# Side-chain swaps in a minibinder against an Arthrobacter DUF2188 protein

The target was a DUF2188 domain-containing protein from Arthrobacter, and the sequence used may represent one domain of it. Its binding site spanned a helix, strands and loops, mixing charged and hydrophobic side chains.

Target sequence: MAQTNVETFYEDMLWKTRREGSAQSIVVSTKRSEALKAGRLCAVRDCVDHVIRDMDGRFLYQNSYRDLPETY

Starting binder, a 76-residue helical minibinder: MSPEEHAEAIRIMNEIMRLEDENLENKEEIQRREPGDPRARELEERVEENQARIRELMREAISRGFVKEILKFFLQ

In silico complex, binder last:
């Protein structure tokens, strides 16, 4: 089963990064750049997509790392 | 890995990140414009060009055996 994507989103005046569908956030920050950095790191590590949403919750952009070899 | 190969792997990853950051900015600008705006169409074309370039760079990194260095770069 493929691993779940990572998403960076805005909620309660904070930028957050989590696994899609998770109730728990990996990173919470007032700075979008910090949440984005964490999301890119996690997505590259796990060879999944990094989904980025705007402040209204709409899909904005997505980077894919699924082409990286799983060599762990 | 030779010092030259290490530097090249870092260069490839920095370029990928630069293109990804540029595309995030491009998508934000597209979102702010009216449907049909010629500038938004130009930016969408740029986004697609950058995505194609990112894929080329990733394939190069994979083919040259740079994947471990890429992972080290992100984890440091």
């Amino acid at each position: 089963m493929a691993q779940t994507n990572v998403e960076t989103f805005y909620e309660d005046m904070l930028w957050k990064t989590r696994r899609e569908g998770s109730a728990q956030s990996i990173v919470v920050s007032t700075k979008r750049s910090e949440a984005l950095k964490a999301g890119r790191l996690c997505a590259v590590r796990d060879c999944v997509d990094h989904v980025i949403r705007d402040m209204d919750g709409r899909f904005l952009y997505q980077n894919s790392y699924r082409d990286l070899p799983e060599t762990y | 890995m030779s010092p030259e190969e290490h530097a090249e792997a870092i260069r490839i990853m920095n370029e990928i990140m630069r293109l990804e950051d540029e595309n995030l900015e491009n998508k934000e600008e597209i979102q702010r414009r009216e449907p049909g705006d010629p500038r938004a169409r130009e930016l969408e074309e740029r986004v697609e060009e950058n995505q194609a370039r990112i894929r080329e760079l990733m394939r190069e990194a994979i083919s040259r055996g740079f994947v471990k260095e890429i992972l080290k770069f992100f984890l440091q």

All structures and outcomes here came from a prediction model rather than measurement, so real binding may differ. Each candidate was made from the running best and compared with it. Residues belong to the binder unless marked as the target's.

## Glu20Asp, Lys27Glu and Glu28Leu

Combining Glu20Asp, Lys27Glu and Glu28Leu in the first helix made predicted binding far weaker. Glu20 and Glu28 had formed salt bridges with target Arg40 and Arg32, respectively, while Lys27 lay against target Leu60 and Tyr61. The candidate could not be placed reliably on the target. Shortening one acid and removing another may have undone both bridges, but the swaps were not separated. The starting design remained the running best.

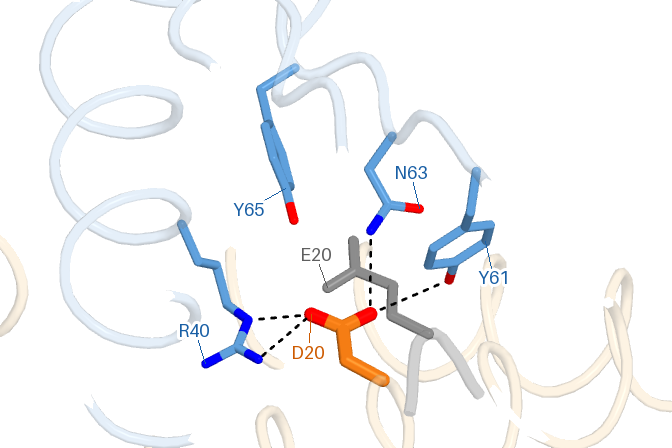
Glu20Asp near target Arg40, Tyr61, Asn63 and Tyr65, with the old side chain gray, the new one orange and target residues blue. Only one of the repeated predictions is pictured each time, with dashes for its possible hydrogen bonds; some don't hold up in repeat predictions, and the text doesn't count them.

## Gln31Arg

Gln31Arg, in the first helix, strengthened predicted binding. Glutamine had hydrogen-bonded to target Asp54. Arginine formed a salt bridge with that loop residue, rested against target Arg58 and hydrogen-bonded to the backbone of target Phe59. Its positive charge and longer reach probably suited the loop better. This candidate became the running best.

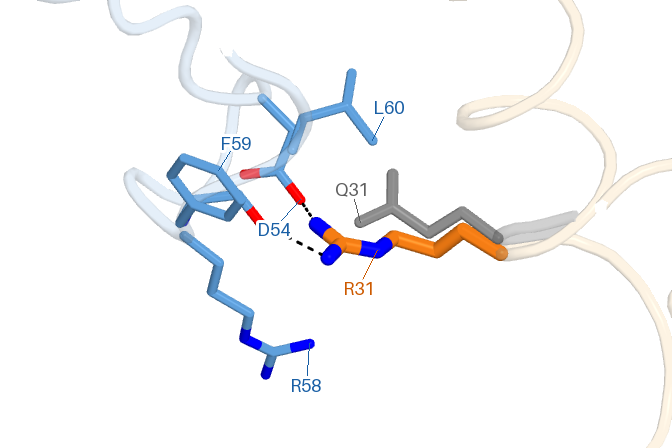
Gln31Arg with target Asp54, Arg58, Phe59 and Leu60.

## Asn23Gln, Val67Tyr and Ile70Met

With Asn23Gln, Val67Tyr and Ile70Met, predicted binding was weaker. In the first helix, Gln23 still touched target Tyr61 but lacked asparagine's hydrogen bond to it. In the third helix, Tyr67 lay against target Leu68 and Tyr72, where valine had met target Pro69. Position 70 had no consistent contact in either form. The lost hydrogen bond was one plausible cause, and the swaps were discarded.

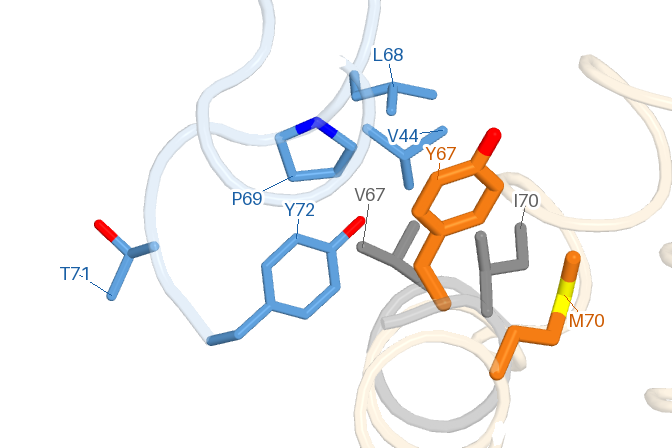
Val67Tyr and Ile70Met near target Val44, Leu68, Pro69 and Tyr72.

## Met17Trp, Asn23Leu and Val67Leu

The candidate carrying Met17Trp, Asn23Leu and Val67Leu had weaker predicted binding. Trp17 kept methionine's contact with target Arg40 and added a hydrogen bond to target Tyr65. Leu23 could not hydrogen-bond to target Tyr61, and Leu67 left target Pro69 and only grazed target Val44. The binder shifted, and Glu20 lost target Asn63 and Tyr65. New contacts apparently did not offset these losses, and no swap was kept.

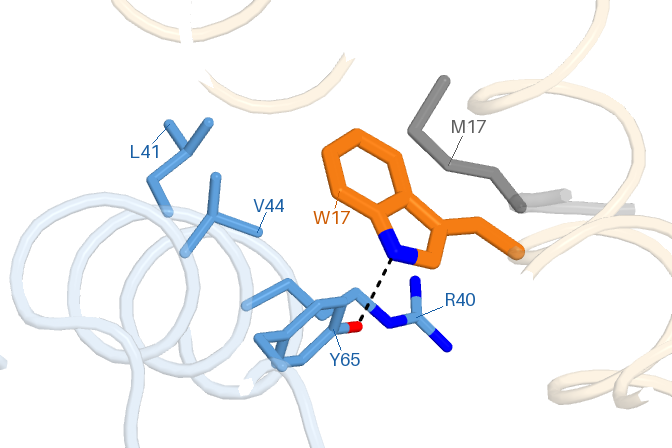
Met17Trp with target Arg40, Leu41, Val44 and Tyr65.

## Glu5Asp, Asn14Lys and Glu20Gln

Predicted binding grew stronger with Glu5Asp, Asn14Lys and Glu20Gln, all in the first helix. Positions 5 and 14 made no lasting target contact before or after. Gln20, as long as glutamate but neutral, replaced the salt bridge to target Arg40 with a hydrogen bond and still hydrogen-bonded to target Tyr65. Elsewhere, Gln51 gained a hydrogen bond to target Tyr61. Position 20 evidently did not need a charge, although no single swap could be credited. All three were carried forward.

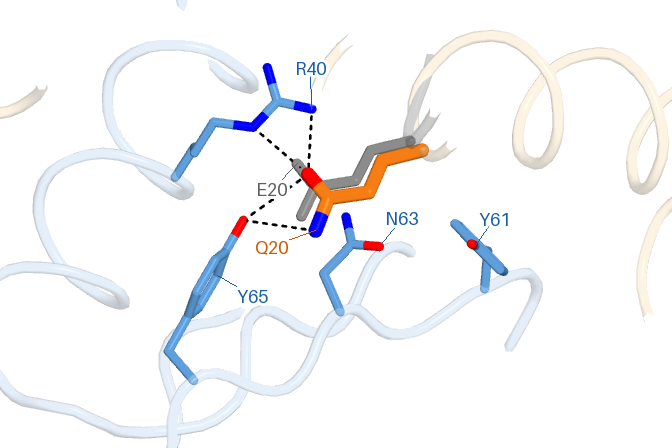
Glu20Gln with target Arg40, Tyr61, Asn63 and Tyr65.

## Asp21Ser, Glu28Ala and Ile54Val

Together, Asp21Ser, Glu28Ala and Ile54Val greatly weakened predicted binding. Asp21 and Glu28 had paired with target Arg40 and Arg32, whereas Ile54, in the second helix, had only brushed target Tyr61. No dependable binding arrangement emerged, possibly because both arginines had lost their acidic partners. The running best was unchanged.

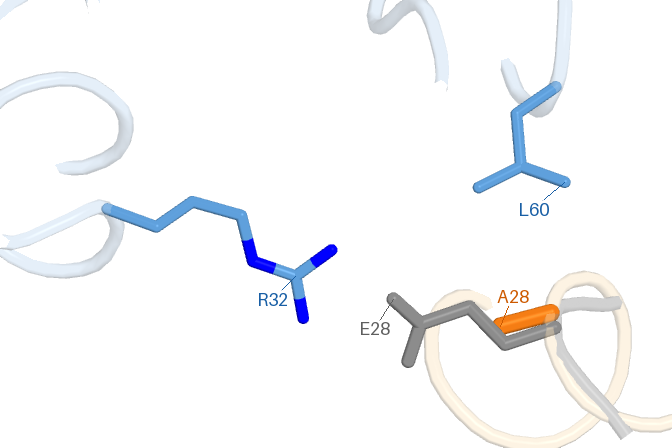
Glu28Ala with target Arg32 and Leu60, the candidate overlaid on the earlier design's pose.

## Asp21Trp, Arg31Leu and Phe74Met

Asp21Trp, Arg31Leu and Phe74Met gave much weaker predicted binding. Trp21 and Leu31 traded salt bridges with target Arg40 and Asp54 for nonpolar contacts with target Leu36 and Leu60. In the third helix, Met74 hardly reached target Arg40, where phenylalanine had covered it and target Val44. Gln20 also lost its hydrogen bond to that arginine. Hydrophobic contact seemed a poor substitute for charge pairing, and the candidate was set aside.

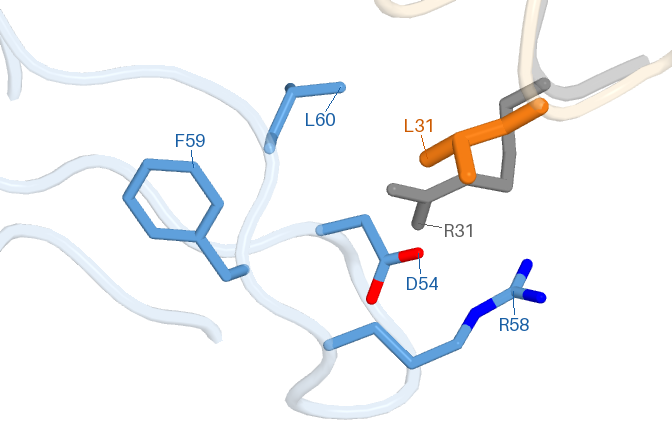
Arg31Leu with target Asp54, Arg58, Phe59 and Leu60.

## Asn23Val, Ile54Met and Ile62Lys

Predicted binding fell sharply with Asn23Val, Ile54Met and Ile62Lys. Val23 touched target Tyr61 without a hydrogen bond, and position 54 remained marginal. In the second helix, Ile62 had rested on target Asp67, but lysine only skimmed it and target Pro69, forming no salt bridge. Val67 and Leu71 also lost target Tyr72. Looser packing may have compounded the missing hydrogen bond, and the swaps were dropped.

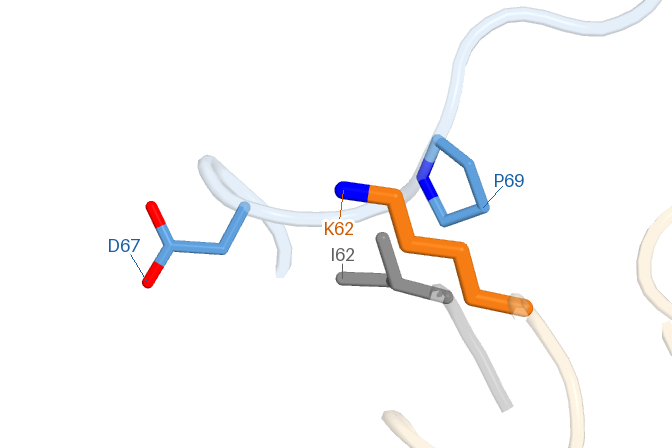
Ile62Lys with target Asp67 and Pro69.

## Leu24Phe

Leu24Phe alone made predicted binding far weaker. Leucine, in the first helix, had nestled among target Leu36, Ile52, Leu60 and Tyr61. Phenylalanine kept target Ile52 and Leu60 but met target Arg32 in place of the others. The hydrogen bond from Gln20 to target Arg40 also disappeared. The ring was probably too bulky for this hydrophobic patch, and leucine was retained.

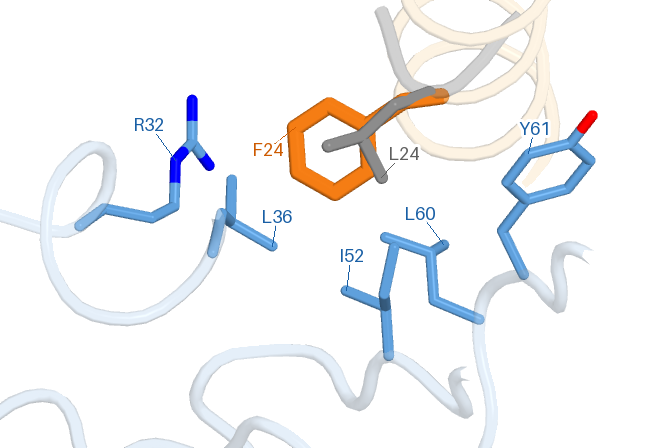
Leu24Phe with target Arg32, Leu36, Ile52, Leu60 and Tyr61.

## Leu24Val

Leu24Val weakened predicted binding. Valine made only glancing contact with target Arg32, Ile52, Leu60 and Tyr61, and none with target Leu36. Taken with the phenylalanine result, this suggested that the patch required leucine's size and shape as well as its hydrophobicity. Leu24 stayed.

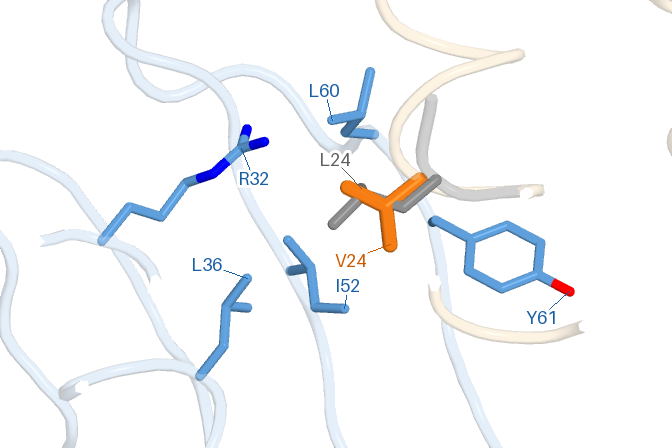
Leu24Val with target Arg32, Leu36, Ile52, Leu60 and Tyr61.

## Gln51Glu, Phe74Val and Leu75Met

Gln51Glu, Phe74Val and Leu75Met produced stronger predicted binding. Glu51, in the second helix, preserved the hydrogen bond and packing with target Tyr61. In the third helix, Val74 and Met75 both settled against target Leu41, whereas their predecessors had met target Arg40 and Val44, and target Arg45, respectively. Met58 and Ile62 regained target Leu68 and Pro69, though some contacts elsewhere were lost. Better hydrophobic matching may have helped, but the swaps were tested only together. This became the running best.

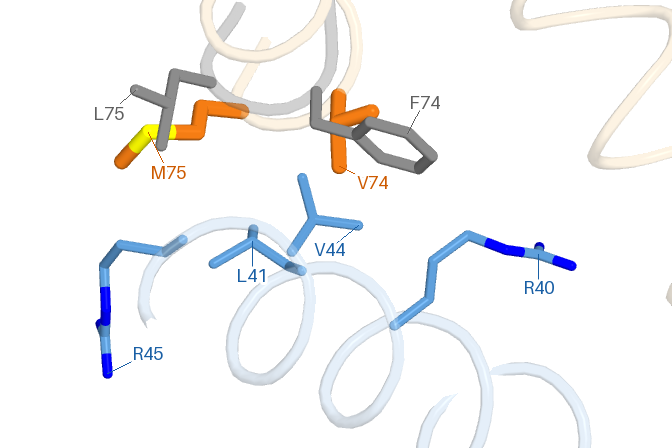
Phe74Val and Leu75Met with target Arg40, Leu41, Val44 and Arg45.

## Lys27Ala

Lys27Ala left predicted binding essentially unchanged. Alanine touched target Leu60 and Tyr61 as lysine had, suggesting that the contact needed neither the long chain nor its charge. The swap was not adopted.

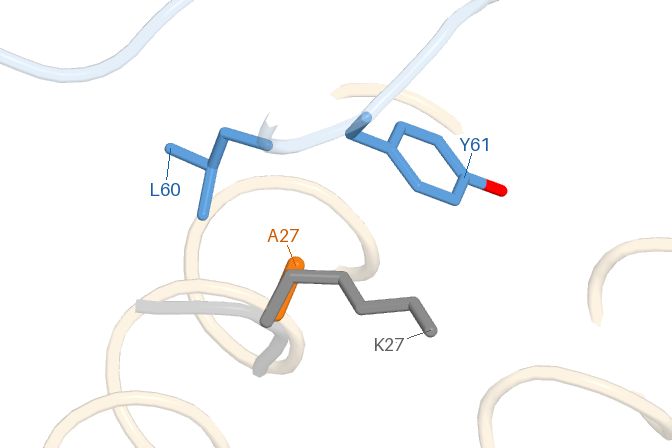
Lys27Ala with target Leu60 and Tyr61.

## His6Lys, Lys27Gln and Glu42Ala

With His6Lys, Lys27Gln and Glu42Ala, predicted binding stayed about level. Positions 6 and 42, in the first and second helices, had no regular target contact before or after. Gln27 maintained the packing against target Leu60 and Tyr61, again consistent with a tolerant position. The running best stood.

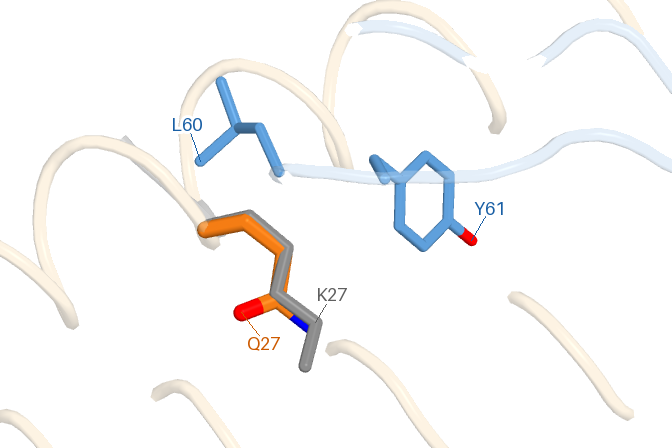
Lys27Gln with target Leu60 and Tyr61.

## Leu71Phe

Leu71Phe made little difference to predicted binding. This third-helix position kept target Arg45 and exchanged target Val44 for target Tyr72. The trade appeared roughly even, and leucine was kept.

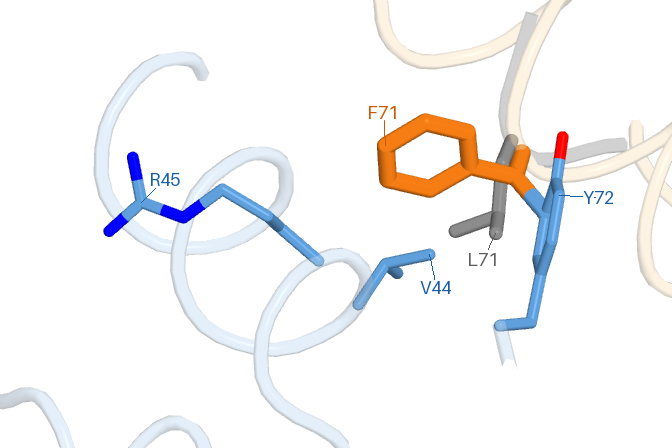
Leu71Phe with target Val44, Arg45 and Tyr72.

## Asp21Gln

After Asp21Gln, predicted binding was far weaker. The salt bridge to target Arg40 vanished, and glutamine found no stable partner. Neighboring Gln20 lost its hydrogen bond to the same arginine, suggesting that aspartate had held it in position. This single swap supported a role for the lost acid in the serine and tryptophan candidates too. Asp21 was retained.

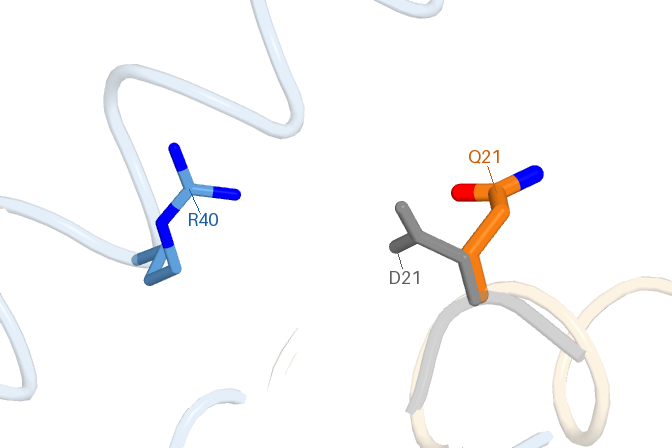
Asp21Gln with target Arg40.

## Leu24Val, Lys27Gln and Ile62Val

The combination of Leu24Val, Lys27Gln and Ile62Val had much weaker predicted binding. Val24 gave up target Leu36, Ile52 and Leu60 for target Tyr61, while Gln27 kept lysine's contacts. Val62 scarcely touched target Asp67 and Leu68, where isoleucine had sat against target Leu68 and Pro69. Since Leu24Val had been unfavorable alone and Lys27Gln tolerated in another combination, shortening position 62 may have added to the loss. None was carried forward.

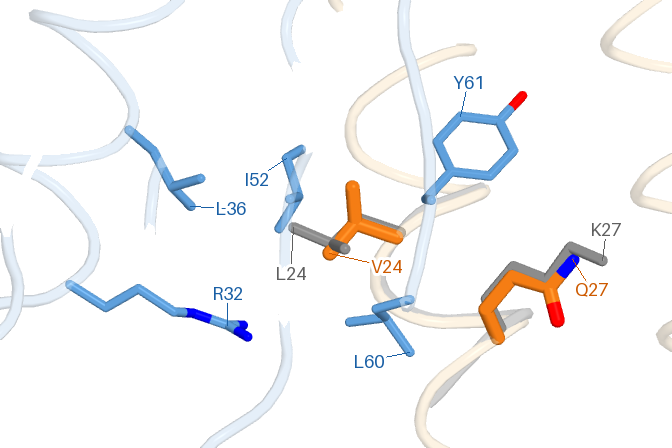
Leu24Val and Lys27Gln with target Arg32, Leu36, Ile52, Leu60 and Tyr61.

## Final design and the target's preferences

The best design overall carried Glu5Asp, Asn14Lys, Glu20Gln, Gln31Arg, Gln51Glu, Phe74Val and Leu75Met. Its predicted binding was far stronger than that of the starting design, and its interface was modelled with confidence.

Final sequence: MSPEDHAEAIRIMKEIMRLQDENLENKEEIRRREPGDPRARELEERVEENEARIRELMREAISRGFVKEILKFVMQ

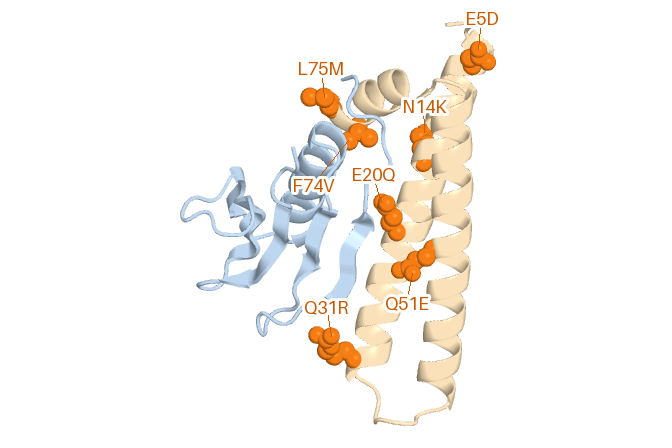
The final complex, with the target pale blue, the binder pale orange and side chains that differ from the start as orange spheres.

The predictions favored a first helix that matched the target's charges around a closely fitted hydrophobic contact. Single swaps gave the clearest support to Asp21 against target Arg40, Arg31 against target Asp54, and Leu24 among target Leu36, Ile52 and Leu60. Evidence from combined swaps also favored Glu28 against target Arg32, Asn23 hydrogen-bonded to target Tyr61, and Gln20 linking target Arg40 and Tyr65.

In the other helices, the favored design placed Glu51 against target Tyr61, hydrophobic residues at 58, 62 and 67 along the target's Tyr65 to Pro69 loop, and Val74 and Met75 on target Leu41. Position 27 tolerated alanine or glutamine, and position 71 phenylalanine. The predictions argued against neutralizing Asp21 or changing the size of Leu24 and, less directly, against removing the acid at 28, replacing Asn23, or shortening or charging Ile62.